Researcher: The target is a nitrogen regulatory protein from Alphaproteobacteria: MTIDELLSPEHVSVGVRASGKPMLLEDLARRAGQAFDLDAATVRMALERREALGSTGVGDGIALPHTRLDSVQRPRGILLRLRDALDFDAIDERPVDLVFLLLLPATPKGTQLNALTCVARRMRSPETAAAMRAARDAVALYAIMRSGEPVR

The starting minibinder is: QRIRRQYRRRARRIIQYYLGKLQNYYIQIKDLITLIDFQEQRVRRNPTRRRRRILRRLRQQLRRLLRQFAQVYKSFVSFKKRFYRKFQKQ

In silico complex, binder last:
Amino acid sequence: MTIDELLSPEHVSVGVRASGKPMLLEDLARRAGQAFDLDAATVRMALERREALGSTGVGDGIALPHTRLDSVQRPRGILLRLRDALDFDAIDERPVDLVFLLLLPATPKGTQLNALTCVARRMRSPETAAAMRAARDAVALYAIMRSGEPVR
Amino acid sequence: QRIRRQYRRRARRIIQYYLGKLQNYYIQIKDLITLIDFQEQRVRRNPTRRRRRILRRLRQQLRRLLRQFAQVYKSFVSFKKRFYRKFQKQ
Repeated sequence: MTIDELLSPEHVSVGVRASGKPMLLEDLARRAGQAFDLDAATVRMALERREALGSTGVGDGIALPHTRLDSVQRPRGILLRLRDALDFDAIDERPVDLVFLLLLPATPKGTQLNALTCVARRMRSPETAAAMRAARDAVALYAIMRSGEPVR
Repeated sequence: QRIRRQYRRRARRIIQYYLGKLQNYYIQIKDLITLIDFQEQRVRRNPTRRRRRILRRLRQQLRRLLRQFAQVYKSFVSFKKRFYRKFQKQ
């Protein structure tokens, strides 16, 4: 499974503002509802339920909020770079500025099982994360996430 | 005939229940392994006591999930054995 199978360039944003973790999860759910024709309240509750099991703030300013939904037939992603890093209760206690929402089918088929692994492997590279933070705009951010290589 | 059809329908529901639970545990285990791999990379780059502690806690969580999976799997195998014994006697 590749990044371009789960992320479209129109679902990448920079300069995103949120006042805290609950507002960020609400914003992600609203964006997902609009982007994927989903009920935003259902998405938000599922994300909150998943977060209650343990923060998806994986460290180094990165969060991978994710949840499984019956209404999702294939992995769907939203990538945000926040204007200001915020407290996401990350496991290293550092604020988060790179956020990749991943909505997953409740019953994944074939390579769909690897979607979270694919995203996490791309973002764990310090070189890729640094390039994503330095990207000029959402187009550049998408290109870096898709390829894993810095844009000149 | 009717009794056998009801028995088969109940068995199918129980099998689907076990398969659903096992799949849910498998997905949680796979997601946790992904997060552990992320933390292993962080420890490799900068081995601190805090980063090692985080990795140890996640590995403990993985061991708990693996035990839970094994427990459900054992129950499923026991159910299947009972079901096959009933079928053989008939």

Modeller: All structures and mutation effects here are inferred from computer predictions, not measured.

Researcher: Do Asn24→Asp and Phe38→Trp strengthen the binder's hold on the target?

Modeller: Yes, predicted binding strengthens, and this variant becomes the incumbent. The starting design has no reliable placement, but now Trp38 nestles among the target's Val58, Ile62, Ala120, Met123 and Arg124. Its broad ring plausibly anchors the first helix in this largely nonpolar patch. Asp24 finds no consistent partner, though neither mutation is tested alone.

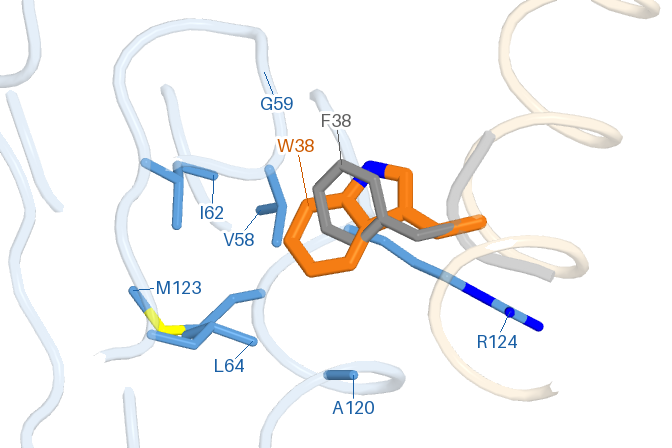
Phe38→Trp near the target's Val58, Ile62, Met123 and Arg124, with the old side chain gray, the new orange and target residues blue. Only one of the repeated predictions is pictured each time, with dashes for its possible hydrogen bonds; the text goes by what most predictions agree on, which may be fewer bonds.

Researcher: Could Lys30→Phe and Gln41→Leu weaken the interaction?

Modeller: Yes, they likely weaken it greatly, so both are dropped. Lys30 hydrogen-bonds to the target's Asn114, and Gln41 to the side chain and backbone of its Arg124. Neither nonpolar replacement can make those bonds, which may be why the binder no longer docks convincingly.

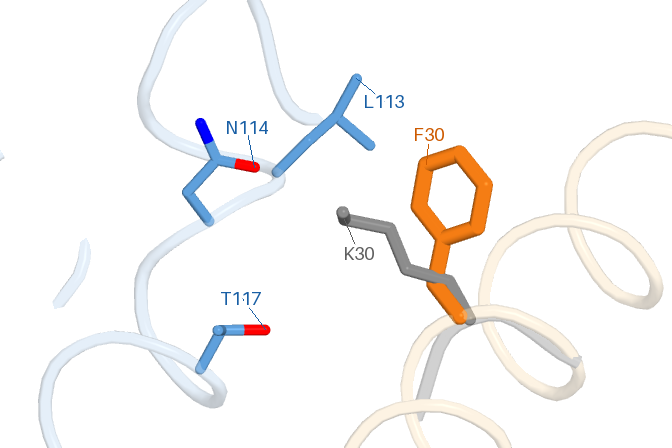
Lys30→Phe laid onto the earlier pose, beside the target's Leu113, Asn114 and Thr117.

Researcher: Is the variant with Thr34→Leu and Gln39→Trp worse at binding than the incumbent?

Modeller: No, it is predicted to be far better, and it takes over. Position 34 trades a hydrogen bond to the target's Thr117 for nonpolar contact with Leu116 and Ala120. Trp39 keeps the glutamine's bond to the target's Val58 backbone while lying against Ile91 and Asp92. The binder also shifts, bringing its Asp31 into a salt bridge with the target's Arg50, so both added burial and repositioning may contribute.

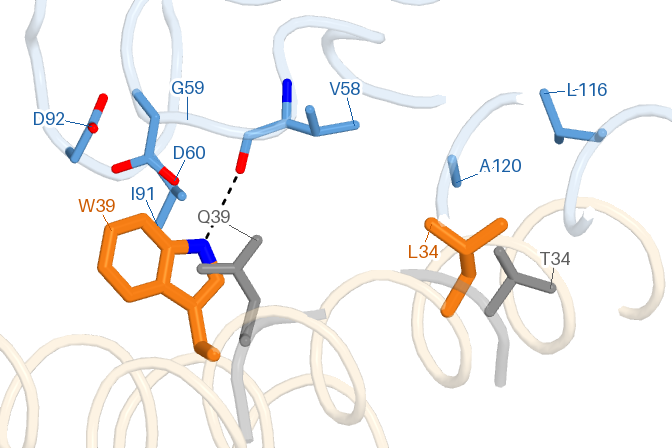
Gln39→Trp and Thr34→Leu with the target's Val58, Ile91, Asp92, Leu116 and Ala120.

Researcher: Do Ile27→Lys, Asp31→Glu and Arg50→Met tighten binding?

Modeller: No, modelled binding gets weaker, and the incumbent stays. Lys27 puts a positive charge beside the target's Arg68, a possible repulsion. The binder's Met50 loses the arginine's hydrogen bond to the target's Asp92 backbone. Glu31 preserves the aspartate's links to the target's Arg50 and His66, making it the least obvious culprit.

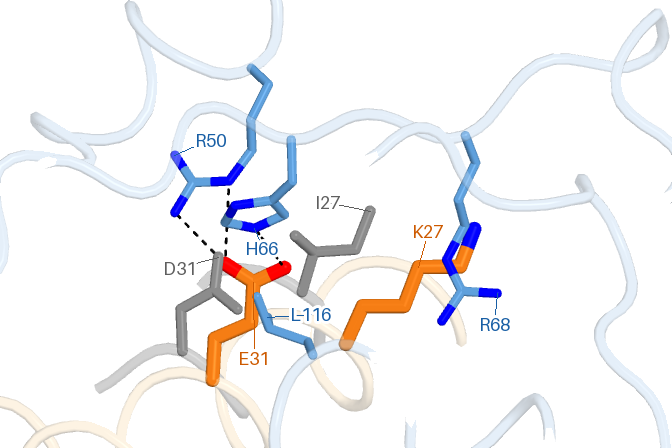
Asp31→Glu and Ile27→Lys near the target's Arg50, His66, Arg68 and Leu116.

Researcher: Could Gln16→Leu, Gln41→Trp and Arg42→His loosen the complex?

Modeller: Unlikely; they should strengthen it, and all three carry forward. Gln41 rests against only the target's Arg124, whereas Trp41 spreads across Arg124, Ser125 and Pro126, a surface suited to a flat ring. His42 replaces a salt bridge to the target's Asp60 with hydrogen bonds to Asp60 and the Arg124 backbone. Position 16 has no lasting contact, so I suspect the other two.

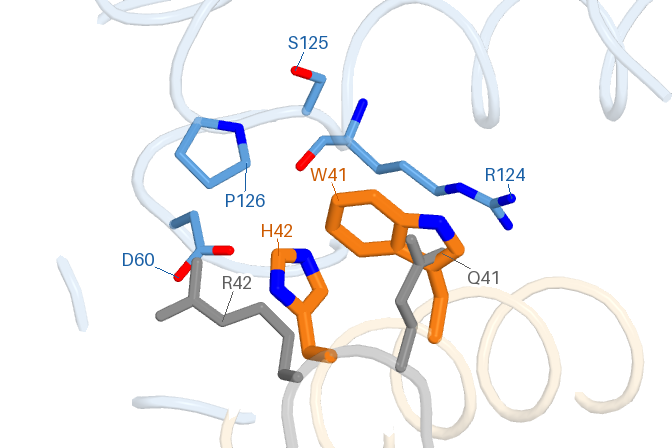
Gln41→Trp and Arg42→His with the target's Asp60, Arg124, Ser125 and Pro126.

Researcher: Is the variant with Leu35→Phe and Leu58→Tyr a poorer binder?

Modeller: No, it is computed to be better and becomes the incumbent. Phe35 extends the leucine's contact with the target's Val58 to Thr56, while Tyr58, on the second helix, stays against the target's Ile91. The binder's Trp39 moves from Ile91 onto the target's Gly59 and Asp60, and the binder's Arg50 pairs with that aspartate. The larger rings may fit these loops more snugly.

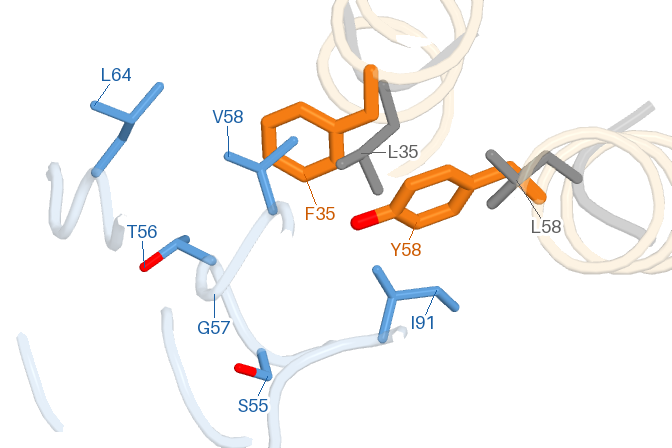
Leu35→Phe and Leu58→Tyr beside the target's Thr56, Val58 and Ile91.

Researcher: Do Asp31→Glu and Arg57→Lys strengthen the hold?

Modeller: No, predicted binding stays roughly where it is, so neither is adopted. Glu31 retains the salt bridge to the target's Arg50 and the hydrogen bond to His66, adding contact with Leu116. Lys57 bonds to the target's Ile91 backbone just as the arginine does. Preserving charge and bonding seems sufficient here.

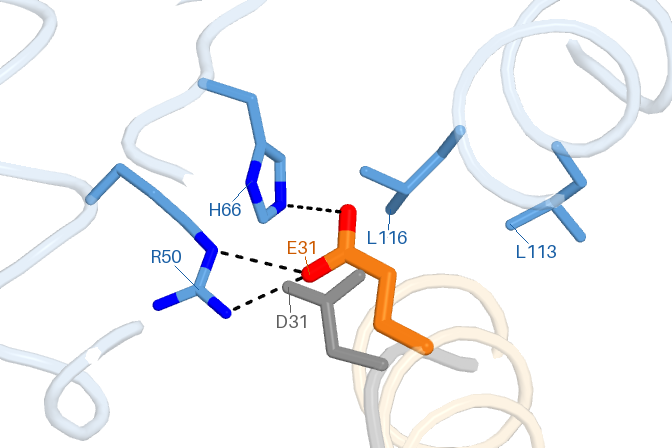
Asp31→Glu among the target's Arg50, His66, Leu113 and Leu116.

Researcher: Could Trp41→Lys and His42→Glu weaken binding?

Modeller: Yes, a large loss is expected, and both are discarded. Trp41's cover over the target's Arg124 to Pro126 disappears, as does His42's bond to the Arg124 backbone. The binder docks differently, with Lys41 lacking a stable partner and Glu42 against the target's Ile91. The original rings probably help fix its orientation.

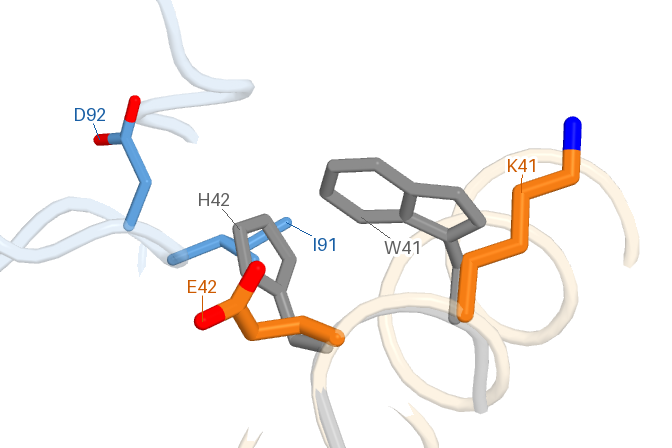
His42→Glu and Trp41→Lys, with the old binder laid onto the new pose near the target's Ile91 and Asp92.

Researcher: Is the variant with Asp31→Gln and Gln61→Glu worse than the incumbent?

Modeller: Yes, it is predicted to be worse and is set aside. Neutral Gln31 hydrogen-bonds to the target's Arg50 and Ser55 backbone, but gives up the salt bridge and the His66 bond. That suggests the acid matters, although position 61 also changes, losing its faint contact with the target's Ile91.

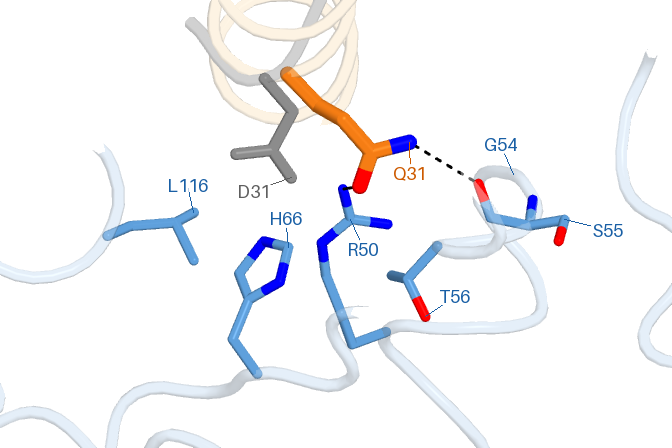
Asp31→Gln near the target's Arg50, Ser55, Thr56 and His66.

Researcher: Do Ala11→Gln and Ile27→Asn improve binding?

Modeller: No, it is modelled as about level, and the incumbent remains. Ile27 only grazes the target's Arg50, while Asn27 hydrogen-bonds to its Arg68. A peripheral bond may gain little over bonding to water. Position 11 has no regular partner either way.

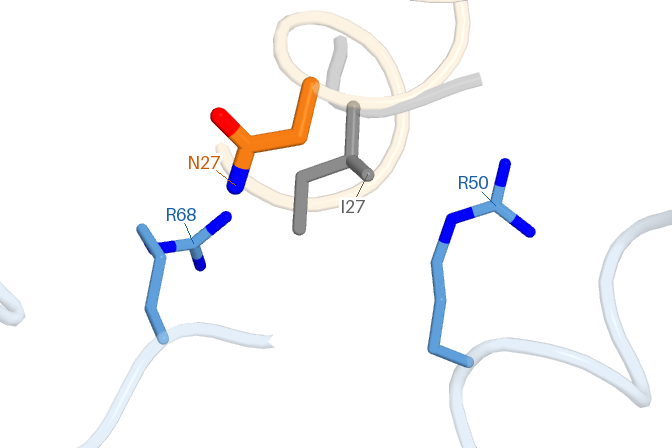
Ile27→Asn beside the target's Arg50 and Arg68.

Researcher: Could Tyr25→Leu and Gln28→Phe weaken the interaction?

Modeller: Unlikely; it should stay similar, and they are not retained. Phe28 keeps the glutamine's contact with the target's Leu53 and reaches Gly54, apparently without benefit. Neither residue at position 25 consistently meets the target.

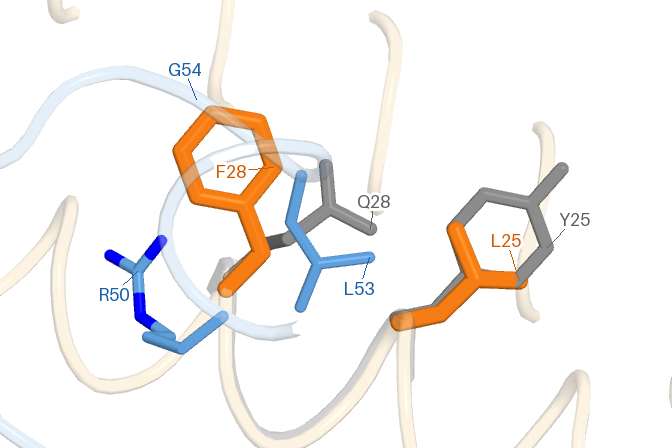
Gln28→Phe, from the variant with Tyr25→Leu, near the target's Arg50, Leu53 and Gly54.

Researcher: Is Gln28→Phe with Gln88→Lys worse than the incumbent?

Modeller: No, it is equivalent in the predictions, so nothing changes. Phe28 again covers the target's Leu53 and Gly54, and position 88 has no sustained contact. With a different companion and the same result, the ring itself looks neutral.

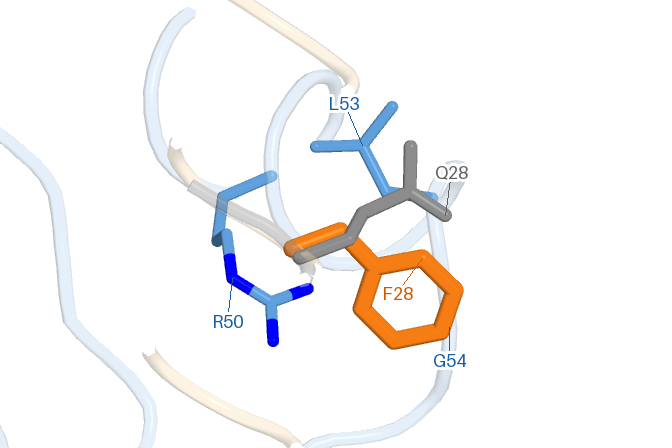
Gln28→Phe beside the target's Arg50, Leu53 and Gly54.

Researcher: Do Phe35→Met, Arg45→Lys and Arg57→Ile strengthen binding?

Modeller: No, computed binding gets much weaker, and none is kept. Met35 still meets the target's Thr56 and Val58, but Lys45 loses the arginine's salt bridge to the target's Glu127, perhaps through shorter reach. Ile57's side chain cannot hydrogen-bond to the target's Ile91 backbone. The binder's Trp39 and Arg50 also leave the target's Asp60, and the blame cannot be assigned to one mutation.

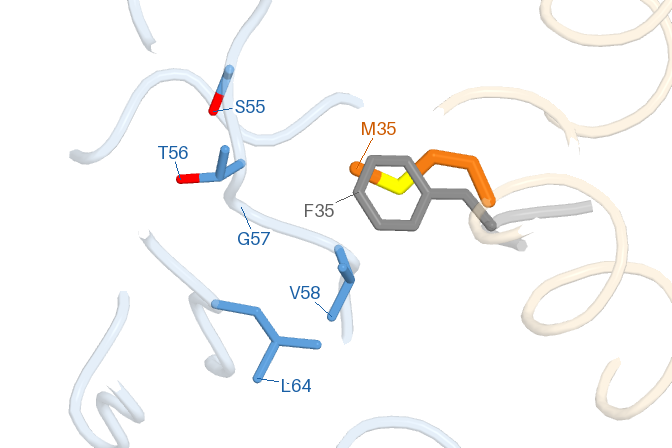
Phe35→Met against the target's Thr56, Gly57 and Val58.

Researcher: Could Gln28→Phe and Gln61→Trp loosen the hold?

Modeller: Unlikely; it should remain comparable, leaving the incumbent in place. Phe28 touches the target's Arg50, Leu53 and Gly54, and Trp61 turns a glancing contact with the target's Ile91 into fuller contact with Ile91 and Gly54. The contacts do not explain why this brings no gain.

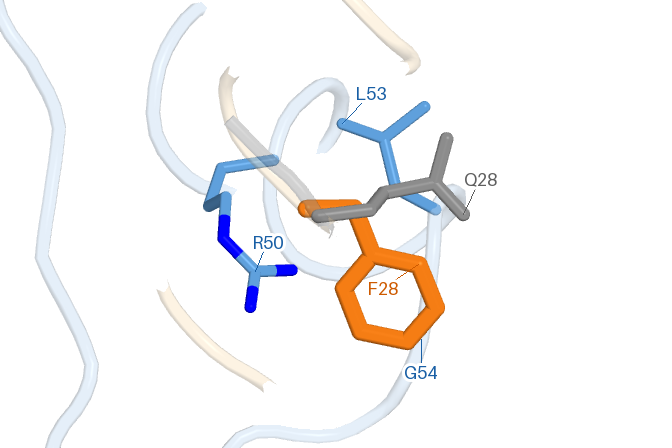
Gln28→Phe with the target's Arg50, Leu53 and Gly54.

Researcher: Is the variant with Asp31→Glu and Trp41→Leu worse at binding?

Modeller: Yes, it is predicted to be far worse and is dropped. Glu31 keeps its links to the target's Arg50 and His66, while Leu41 loses the tryptophan's hold on the target's Arg124, Ser125 and Pro126. Since Glu31 is tolerated alongside Lys57, position 41 is the likely cause. Being hydrophobic seems insufficient without the ring's breadth.

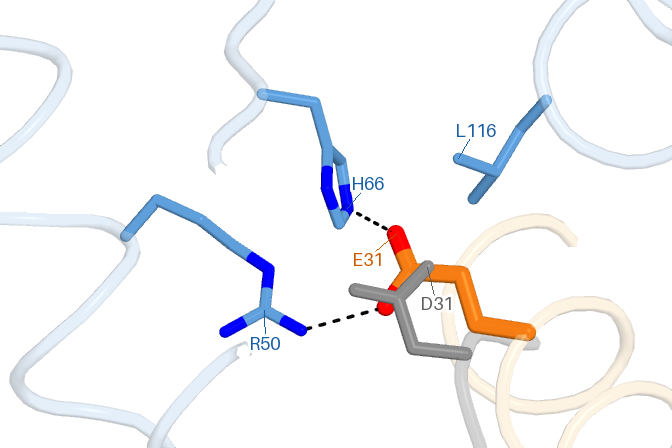
Asp31→Glu near the target's Arg50, His66 and Leu116.

Researcher: Do Arg50→His and Gln61→Ile tighten the complex?

Modeller: No, expected binding is about unchanged, and neither carries forward. The binder's Arg50 forms salt bridges with the target's Asp60 and Asp92, whereas His50 merely brushes Asp92, so those bridges appear dispensable. Ile61, like the glutamine, hardly reaches the target's Ile91.

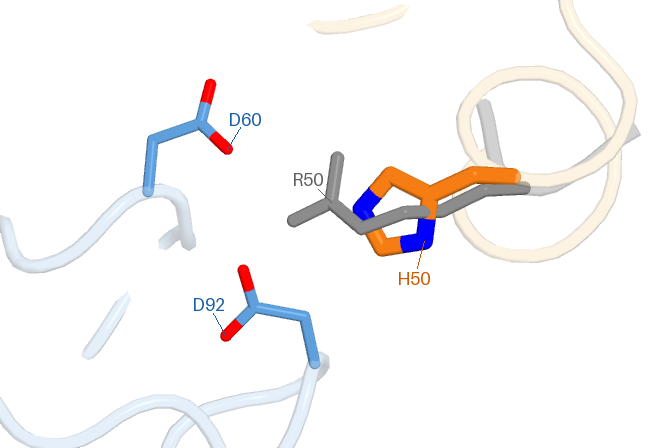
Arg50→His on the binder, near the target's Asp60 and Asp92.

Researcher: Could Ile27→Asn and Arg57→Lys weaken binding?

Modeller: Unlikely; it should be much the same, so the incumbent holds. Asn27 leans against the target's Arg68, and Lys57 again preserves the bond to the target's Ile91 backbone. The salt bridge from the binder's Asp24 to the target's Arg49 disappears at no evident cost.

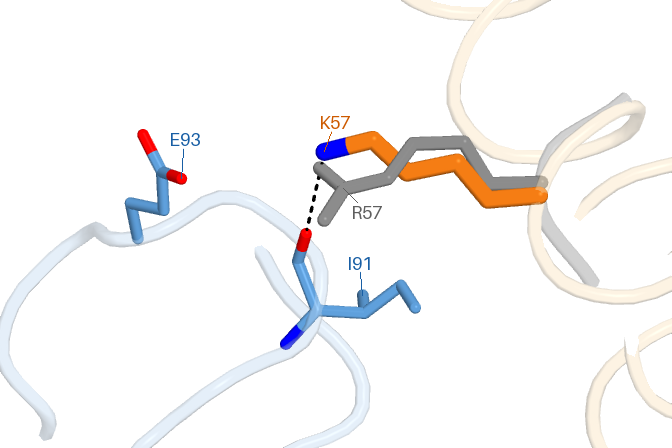
Arg57→Lys beside the target's Ile91 and Glu93.

Researcher: Is the variant with Ile27→Tyr and Leu34→Ile worse than the incumbent?

Modeller: No, it is modelled as equivalent and is not adopted. Tyr27 lies against the target's Arg68. Ile34 loses the leucine's contact with the target's Ala120 but keeps Leu116 and Thr117, suggesting that either aliphatic shape serves.

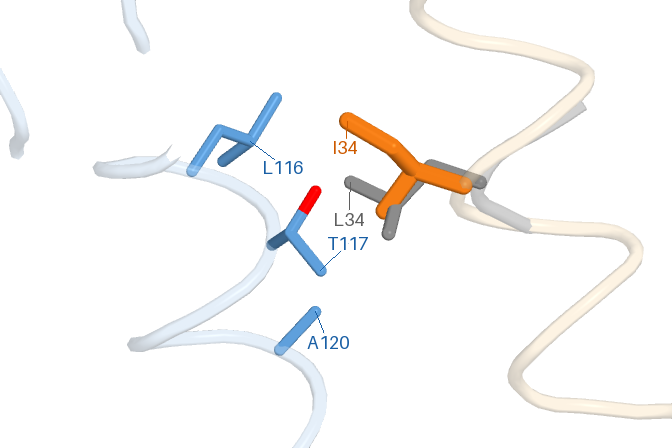
Leu34→Ile with the target's Leu116, Thr117 and Ala120.

Researcher: Which design is best overall?

Modeller: The one carrying Asn24→Asp, Phe38→Trp, Thr34→Leu, Gln39→Trp, Gln16→Leu, Gln41→Trp, Arg42→His, Leu35→Phe and Leu58→Tyr. It has a confidently modelled interface and far better predicted binding than the start.

Its sequence is: QRIRRQYRRRARRIILYYLGKLQDYYIQIKDLILFIDWWEWHVRRNPTRRRRRILRRYRQQLRRLLRQFAQVYKSFVSFKKRFYRKFQKQ

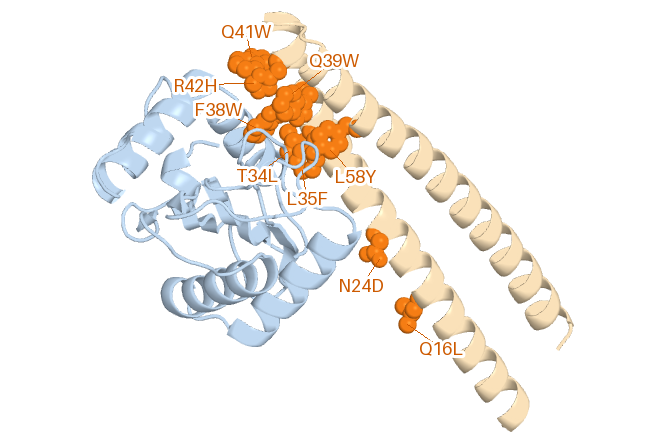
The final complex, with the target pale blue, the binder pale orange and side chains that differ from the start as orange spheres.

Researcher: What does this target want from a binder?

Modeller: The predictions favor large rings along the binder's first helix: Trp38 in the target's patch around Val58, Ile62 and Met123, Phe35 and Trp39 along its Thr56 to Asp60 loop, and Trp41 with His42 over its Arg124 to Pro126. Leucine or isoleucine suits binder position 34, facing the target's Leu116. On the second helix, Tyr58 and an arginine or lysine at 57 engage the target's Ile91.

The favored designs also keep an acid at 31 for the target's Arg50 and His66, Asp37 (never varied) for its Arg121 and Arg124, and Arg45 for its Glu127. Extra bulk at binder positions 27, 28 and 61 brings no predicted gain. Since mutations come in groups, individual roles remain inferences, but the predictions argue against leucine or lysine at 41, neutralizing 31, lysine at 27, and changing 35, 45 and 57 together to methionine, lysine and isoleucine.